# Side-chain substitutions in a nanobody against phosphoribosyl-ATP pyrophosphatase

The target is phosphoribosyl-ATP pyrophosphatase from Chloroflexota.

Target sequence: MRDILDELGEVIETRKRCPTPGSYTARLLANGDEILKKVGEEAVEVILAGKGQSDQRVIEEAADLLYHLLVLLAYRGLSLDDVRAELARRRH

Starting nanobody, numbered sequentially along the chain: EVQLLESGGGEVQPGGSLRLSCAASGFTFSDYMMSWYRQAPGKQREWVSEISKRGSTDYAESVKGRFTISRDNAKNTLYLQMSSLRAEDTAVYYCAKPVGPYPINDEYHWGQGTLVTVKP

A model of the two together, with the target as the first chain:
């Protein structure tokens, strides 16, 4: 069963295979250091939201972090399924 | 509703400088990354620079070291300081706000643009 994160992963893979000039996702995929920078920045935003902002802000920043994590995975030739498998392994 | 009003364009000699401004309204400016794009005559619109919500910046390779993007969240204003201008920088420059917090689907609200002409 596919959910919105799997659908987003497919959008990101499409940008990887068929880069659109000027696309934000394509620009990230062309520069791994920029991806890493964005992951760090969004992690900080999640911390700030969790410390003193609304539930909606926490949700928004968590979504932004998840998106950039999916871009990092695609950059490395990985997918959300690899993360799911690792988490499933840890349940033992 | 979302309004983006660019200004600061004009004619300049090669090697000269200009500062573009974009006054933003109709949204919570500090919640969004902001970008500059440009479109030269006969060419497609191309990305120039972006700045994150907290001021982290990125640039197209062709403008690195010559252009500086900045923002003033208190004034809801985005800036582009351009220096060492070249003929190939001649274009209409657009302020761009992504529809969502990040332009995952490459959807933006655009300003009307401001013309920068670098004389030969």
């Amino acid at each position: 069963m596919r959910d919105i994160l799997d659908e987003l992963g497919e959008v990101i893979e499409t940008r990887k295979r068929c880069p659109t000039p000027g696309s934000y996702t394509a620009r990230l995929l062309a520069n791994g250091d920029e991806i890493l920078k964005k992951v760090g920045e969004e992690a900080v935003e999640v911390i700030l939201a969790g410390k003193g902002q609304s539930d909606q802000r926490v949700i928004e920043e968590a979504a932004d972090l998840l998106y950039h994590l999916l871009v990092l995975l695609a950059y490395r030739g990985l997918s959300l399924d690899d993360v799911r498998a690792e988490l499933a392994r840890r349940r033992h | 509703e979302v309004q983006l009003l660019e200004s600061g364009g004009g004619e300049v000699q090669p090697g000269g400088s200009l500062r573009l401004s974009c006054a933003a309204s109709g949204f919570t400016f500090s919640d969004y990354m902001m970008s500059w794009y440009r479109q030269a005559p006969g060419k497609q619109r191309e990305w120039v620079s972006e700045i994150s919500k907290r001021g982290s910046t990125d640039y197209a390779e062709s403008v690195k070291g010559r252009f500086t993007i900045s923002r003033d969240n208190a004034k809801n204003t985005l800036y582009l300081q351009m220096s060492s201008l070249r003929a190939e920088d001649t274009a209409v420059y657009y302020c761009a706000k992504p529809v969502g917090p990040y332009p995952i689907n490459d959807e933006y609200h655009w300003g009307q643009g401001t013309l920068v002409t670098v004389k030969p």

All structures and effects on binding here are computed, not measured, and reflect how a predictive model judges the interface.

Trial 1. The first substitution is P to R at position 101, in the binder's CDR3 loop, where proline only grazes target D64. Predicted affinity increases, and this variant becomes the current lead. R101 lies against target D64 and forms salt bridges with it and E61. Pairing with these acidic residues probably outweighs the cost of placing a positive charge near target R57.

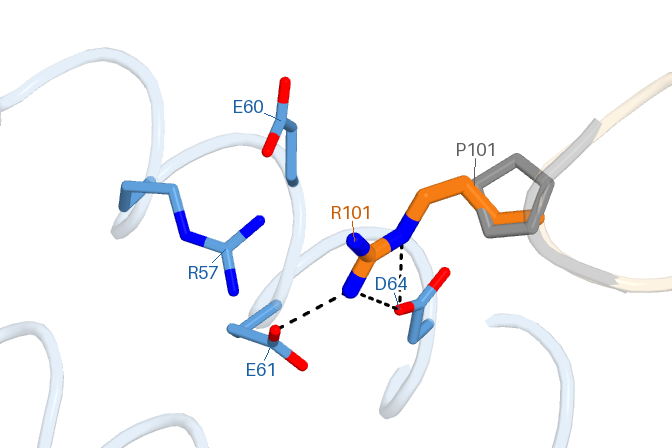
P to R at position 101, with the old side chain gray, the new one orange, and target R57, E60, E61 and D64 blue. Each close-up shows one of several predicted models, with close polar atoms joined by dashes; the text counts only contacts that most of the models share.

Trial 2. Binder E50, in CDR2, forms salt bridges with target R27 and K38 but sits near the like charge of E34. With E to M at position 50, the modelled interface deteriorates. Methionine finds no stable partner, and binder S56 loses its hydrogen bond to target K37. The salt bridges seem to be worth more than relief from the nearby repulsion.

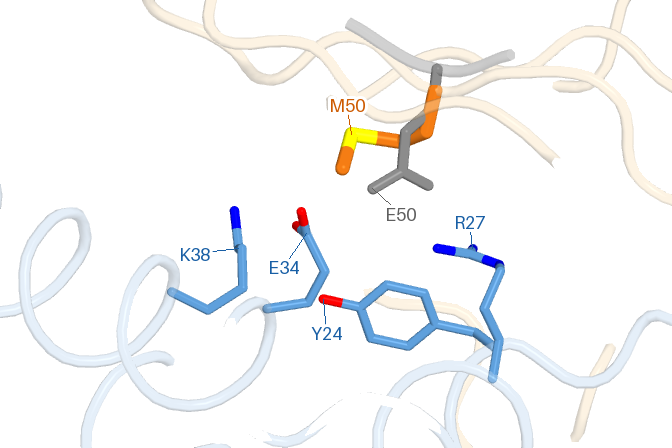
E to M at position 50, with target Y24, R27, E34 and K38.

Trial 3. P to M at position 103 replaces a CDR3 proline that rests on target Y24. The substitution is expected to reduce affinity. Methionine merely brushes target I4, L8 and Y67, while binder Y37, D58 and Y102 lose contacts with target R27, E34 and Y24, respectively. Proline restricts the backbone, so it may hold the loop in a shape that supports these other contacts.

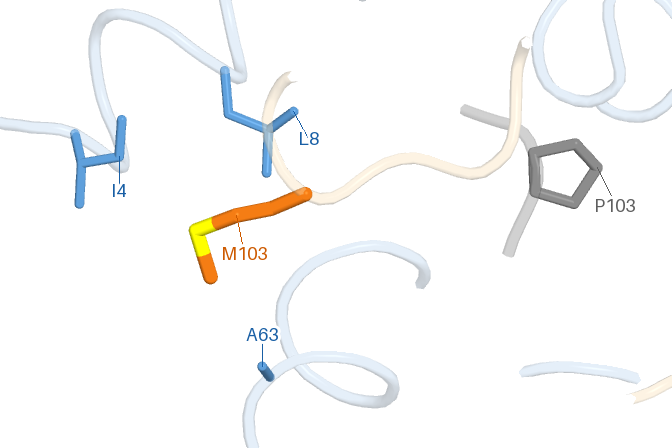
P to M at position 103, with the old binder overlaid on the new pose beside target I4, L8 and A63.

Trial 4. In CDR3, binder D106 forms a salt bridge with target R15, sits against S23, and hydrogen-bonds to S23 and the Y24 backbone. After D to E at position 106, predicted affinity decreases. Glutamate keeps the packing and the backbone bond but loses the salt bridge and the S23 hydrogen bond. Binder Y37 also loses its bond to target R27. Since the charge is unchanged, the extra methylene probably spoils the fit.

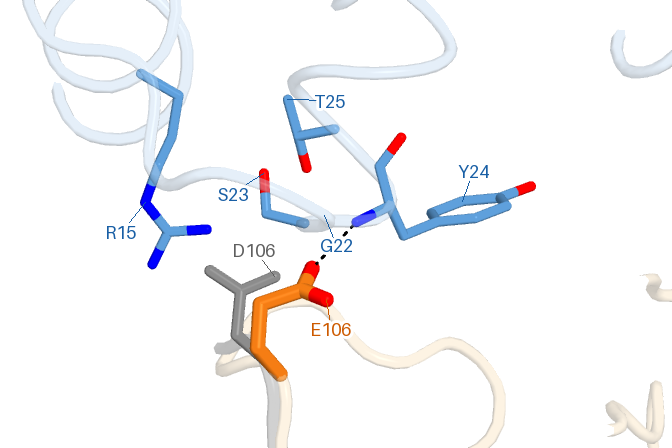
D to E at position 106, with target R15, G22, S23, Y24 and T25.

Trial 5. I to E at position 104 exchanges a CDR3 side chain that leans on target Y67. The modelled interface deteriorates. Glutamate lies against target L8 and V11 instead, and its backbone hydrogen-bonds to R15. A carboxylate pays to shed water beside nonpolar residues, which may explain why these new contacts fail to compensate.

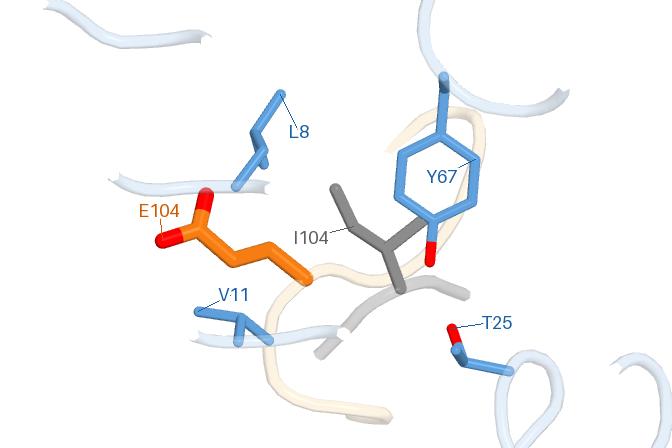
I to E at position 104, with target L8, V11, T25 and Y67.

Trial 6. D to G at position 106 removes the side chain that engages target R15, S23 and Y24. This is expected to reduce affinity. Glycine only skims target G22 and S23. Nearby, binder Y102 gains packing against target Y67, and the backbones of binder P103 and I104 gain hydrogen bonds to target Y24 and S23, respectively. These adjustments apparently cannot replace the aspartate's polar network.

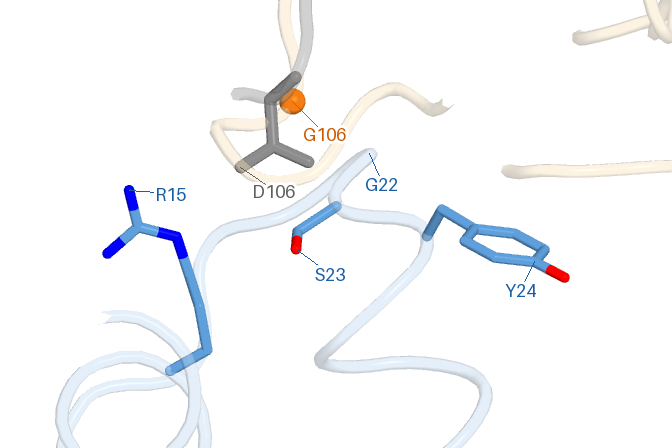
D to G at position 106, with target R15, G22, S23 and Y24.

Trial 7. D to Y at position 106 puts an aromatic ring in place of the same aspartate, the partner of target R15, S23 and Y24. Predicted affinity decreases. Tyrosine rests on target G22 and makes none of the original bonds. Binder Y37 trades its bond to target R27 for packing against G22, and binder R101 gains a salt bridge to target E60. Bulk appears to be a poor replacement for a well-placed charge.

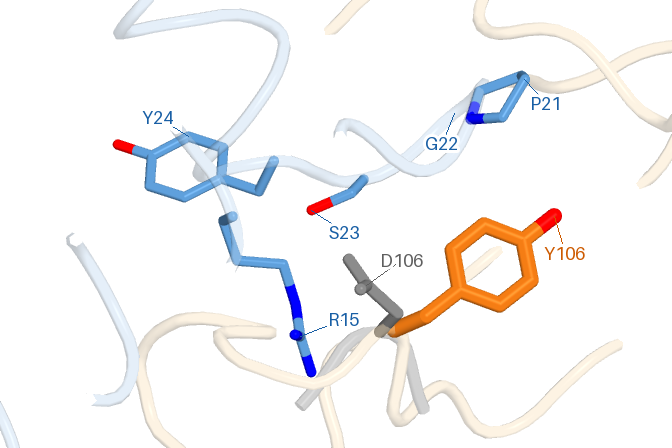
D to Y at position 106, with target R15, P21, G22, S23 and Y24.

Trial 8. Binder M33, in CDR1, lies against target Y24. With M to Q at position 33, predicted affinity is essentially unchanged, and the current lead keeps methionine. Glutamine hydrogen-bonds to target K38 in place of the ring contact, suggesting an exchange of interactions of similar value.

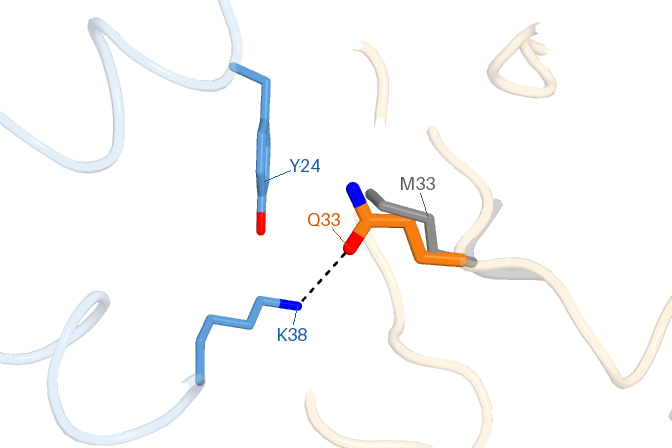
M to Q at position 33, with target Y24 and K38.

Trial 9. Y to R at position 102 replaces a CDR3 tyrosine that nestles among target Y24, E42, D64 and H68 and hydrogen-bonds to E42. The modelled interface holds about steady, and the substitution is not carried forward. Arginine still touches target D64 and H68 and forms a salt bridge with E42, while binder K53 gains one with target E45. The added charge pairing may offset the lost packing against target Y24.

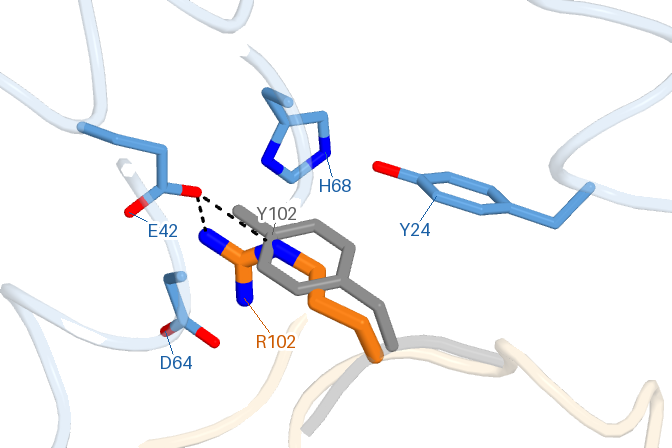
Y to R at position 102, with target Y24, E42, D64 and H68.

Trial 10. In CDR2, binder S56 hydrogen-bonds to target K37 and E41. S to K at position 56 is expected to reduce affinity. Lysine forms a salt bridge with target E41, as binder R101 now does with target E60. However, the bonds from binder positions 56 and 57 to target K37 disappear, along with the packing of binder D58 against target E34. A small hydroxyl can serve both an acid and a base, whereas a long cation probably repels target K37.

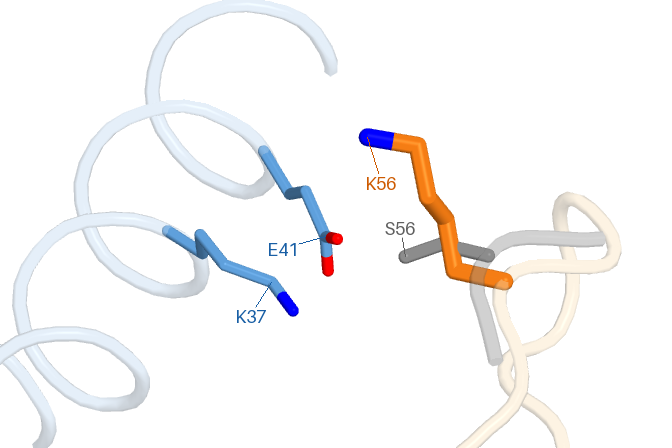
S to K at position 56, with target K37 and E41.

Trial 11. P to I at position 103 swaps the proline on target Y24 for a branched hydrophobic residue. The modelled interface deteriorates. Isoleucine keeps that contact and adds backbone hydrogen bonds to target T25 and Y67, but binder Y37 and Y102 lose their bonds to target R27 and E42. As with methionine, the losses elsewhere suggest that proline helps set the loop's shape.

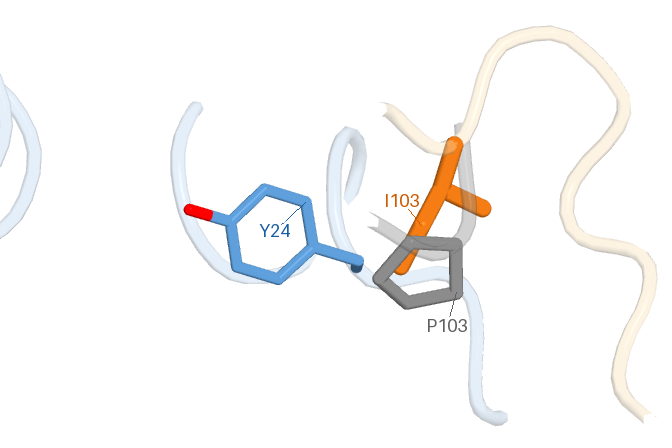
P to I at position 103, with target Y24.

Trial 12. Binder Y108, in CDR3, makes only glancing contact with target R27. With Y to S at position 108, predicted affinity decreases. Serine has no lasting target contact. Binder Y37 loses its hydrogen bond to target R27, although it gains packing against G22, as binder R101 does against target E60. The ring at position 108 may help indirectly, by keeping nearby side chains in place.

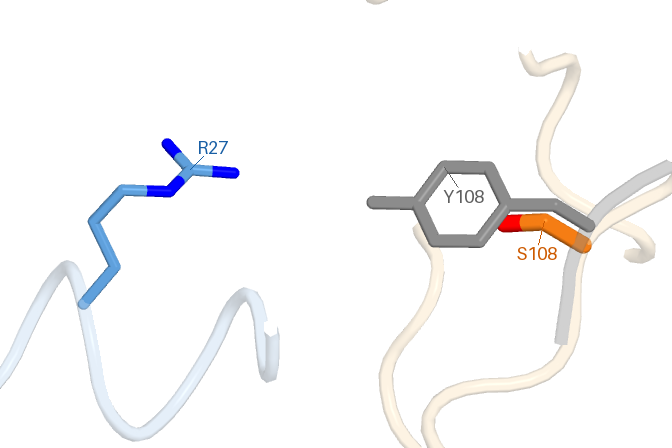
Y to S at position 108, with target R27.

Trial 13. K to R at position 53 alters a CDR2 residue that touches target E45, pairs with E61 and lies near the like charge of R57. The modelled interface improves, and this variant becomes the current lead. Arginine retains those neighbours and adds salt bridges to target E42 and D64, though binder S56 loses its bond to target K37. The broad guanidinium group can probably span this acidic patch better than lysine's single amine.

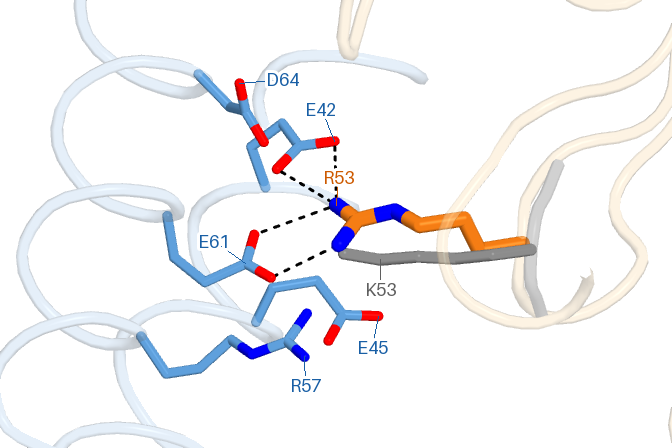
K to R at position 53, with target E42, E45, R57, E61 and D64.

Trial 14. Binder T57, in CDR2, hydrogen-bonds through its backbone to target K37. T to Q at position 57 leaves predicted affinity about the same, so threonine stays. The backbone bond persists, and binder S56 regains its bond to target K37. The side chain probably matters little here because the main chain makes the contact.

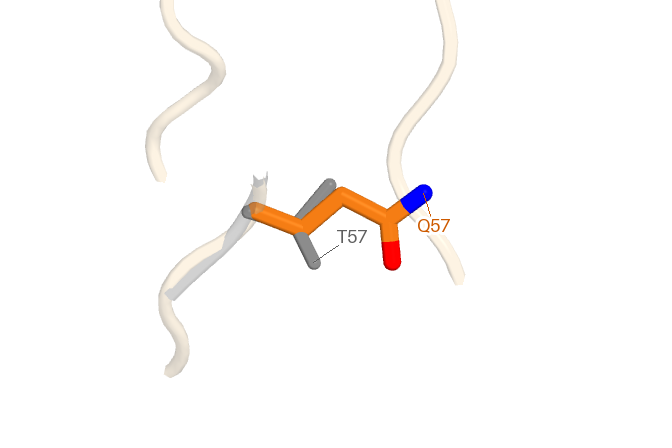
T to Q at position 57, with no target residue near enough to be drawn.

Trial 15. D to T at position 31 replaces a CDR1 aspartate that forms a salt bridge with target R57. The substitution is expected to reduce affinity. Threonine makes no consistent target contact, and the return of the bond between binder S56 and target K37 does not make up the difference. The aspartate may be especially useful because target R57 also lies near the binder's positive R53 and R101.

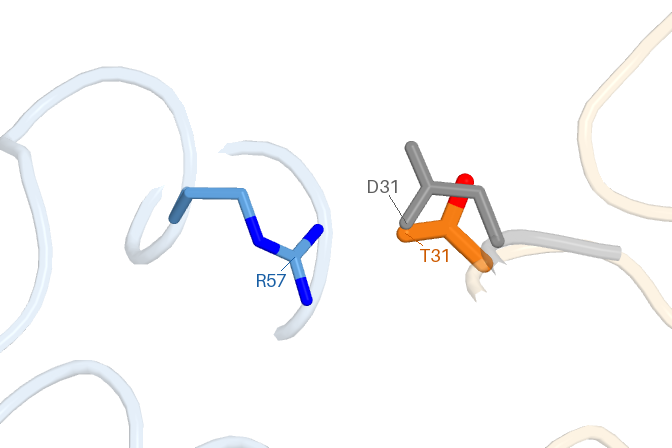
D to T at position 31, with target R57.

Trial 16. Binder R53 forms salt bridges with target E42, E61 and D64 and rests against E45. With R to H at position 53, the modelled interface deteriorates. Histidine keeps only the E45 contact, although binder S56 bonds to target K37 again and binder R101 settles against target E60. Being shorter and mostly uncharged at neutral pH, histidine probably cannot satisfy the acidic patch.

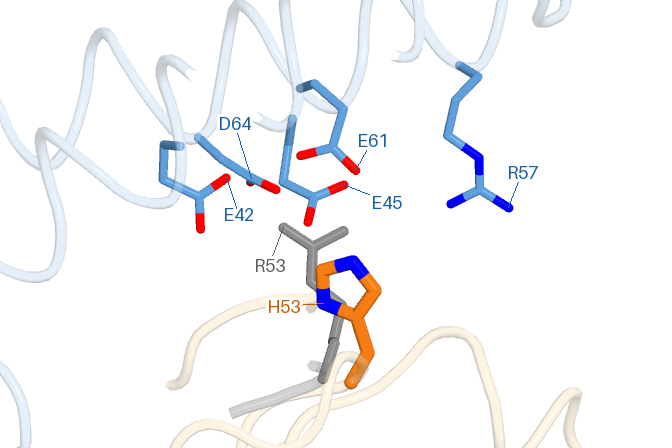
R to H at position 53, with target E42, E45, R57, E61 and D64.

Trial 17. D to H at position 106 again replaces the aspartate bonded to target R15, S23 and the Y24 backbone. Predicted affinity decreases sharply. Histidine lies against target T20 and S23 with none of those bonds, while binder I104 gains contact with target L8. Losing the polar network is the likely cost, but the contacts do not explain why the drop is steeper than with glycine or tyrosine.

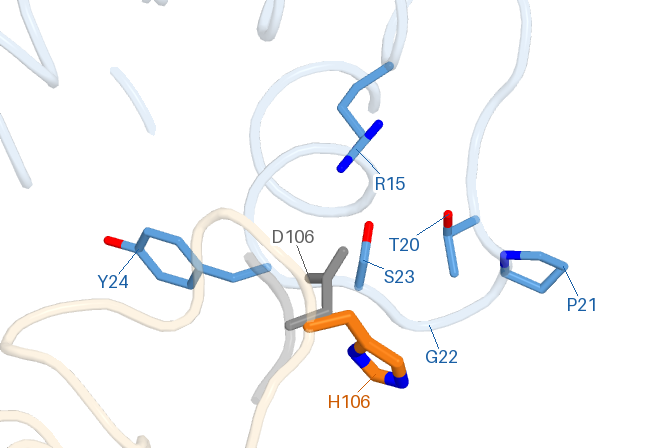
D to H at position 106, with target R15, T20, P21, G22, S23 and Y24.

Trial 18. Y to I at position 102 exchanges the tyrosine that touches target Y24, E42, D64 and H68 and hydrogen-bonds to E42. This is expected to enhance affinity, and the variant becomes the current lead. Isoleucine gives up target E42, keeps the other partners and adds Y67. Binder R101 and I104 also gain packing against target E60 and L8, respectively. A compact hydrophobic side chain may let the loop seat more closely than tyrosine or arginine does.

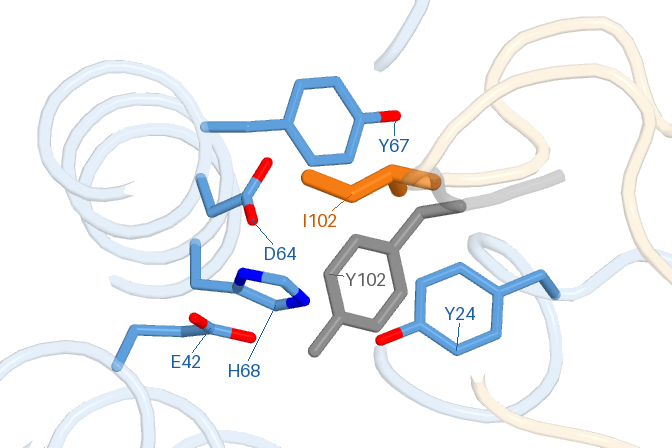
Y to I at position 102, with target Y24, E42, D64, Y67 and H68.

The best design overall combines P to R at position 101, K to R at position 53 and Y to I at position 102. Its predicted affinity ranks far above that of the starting nanobody, although the interface is modelled with only moderate confidence.

Final sequence: EVQLLESGGGEVQPGGSLRLSCAASGFTFSDYMMSWYRQAPGKQREWVSEISRRGSTDYAESVKGRFTISRDNAKNTLYLQMSSLRAEDTAVYYCAKPVGRIPINDEYHWGQGTLVTVKP

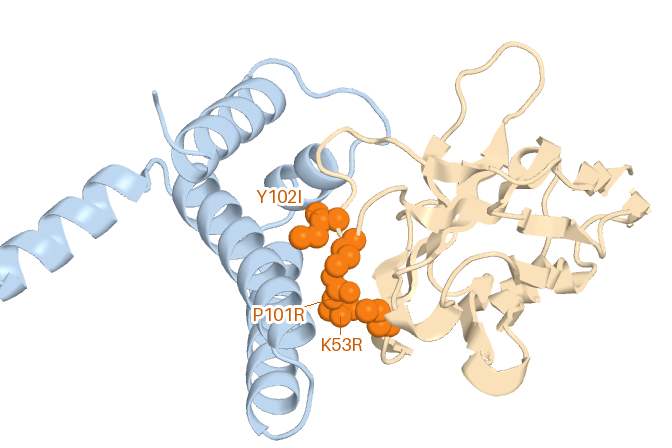
The whole final complex, with the target pale blue, the binder pale orange and the side chains that differ from the start as orange spheres.

Against this target, the predictions favor arginines at binder positions 53 and 101, facing the acidic helical surface formed by target E42, E45, E60, E61 and D64. Beside them, they favor a compact nonpolar stretch, binder I102, P103 and I104, against target Y24, Y67 and L8. The target's basic residues call for acids: binder D31 for target R57, binder E50 for target R27 and K38, and especially binder D106 for target R15 and the nearby loop, where even glutamate falls short.

The predictions also favor keeping a small polar residue at binder position 56 and the tyrosine at 108, while positions 33 and 57 tolerate glutamine. They argue against replacing P103 or D106, neutralizing positions 31, 50 or 53, placing an acid at 104, or adding a lysine at 56, where a new salt bridge comes at the expense of neighbouring contacts.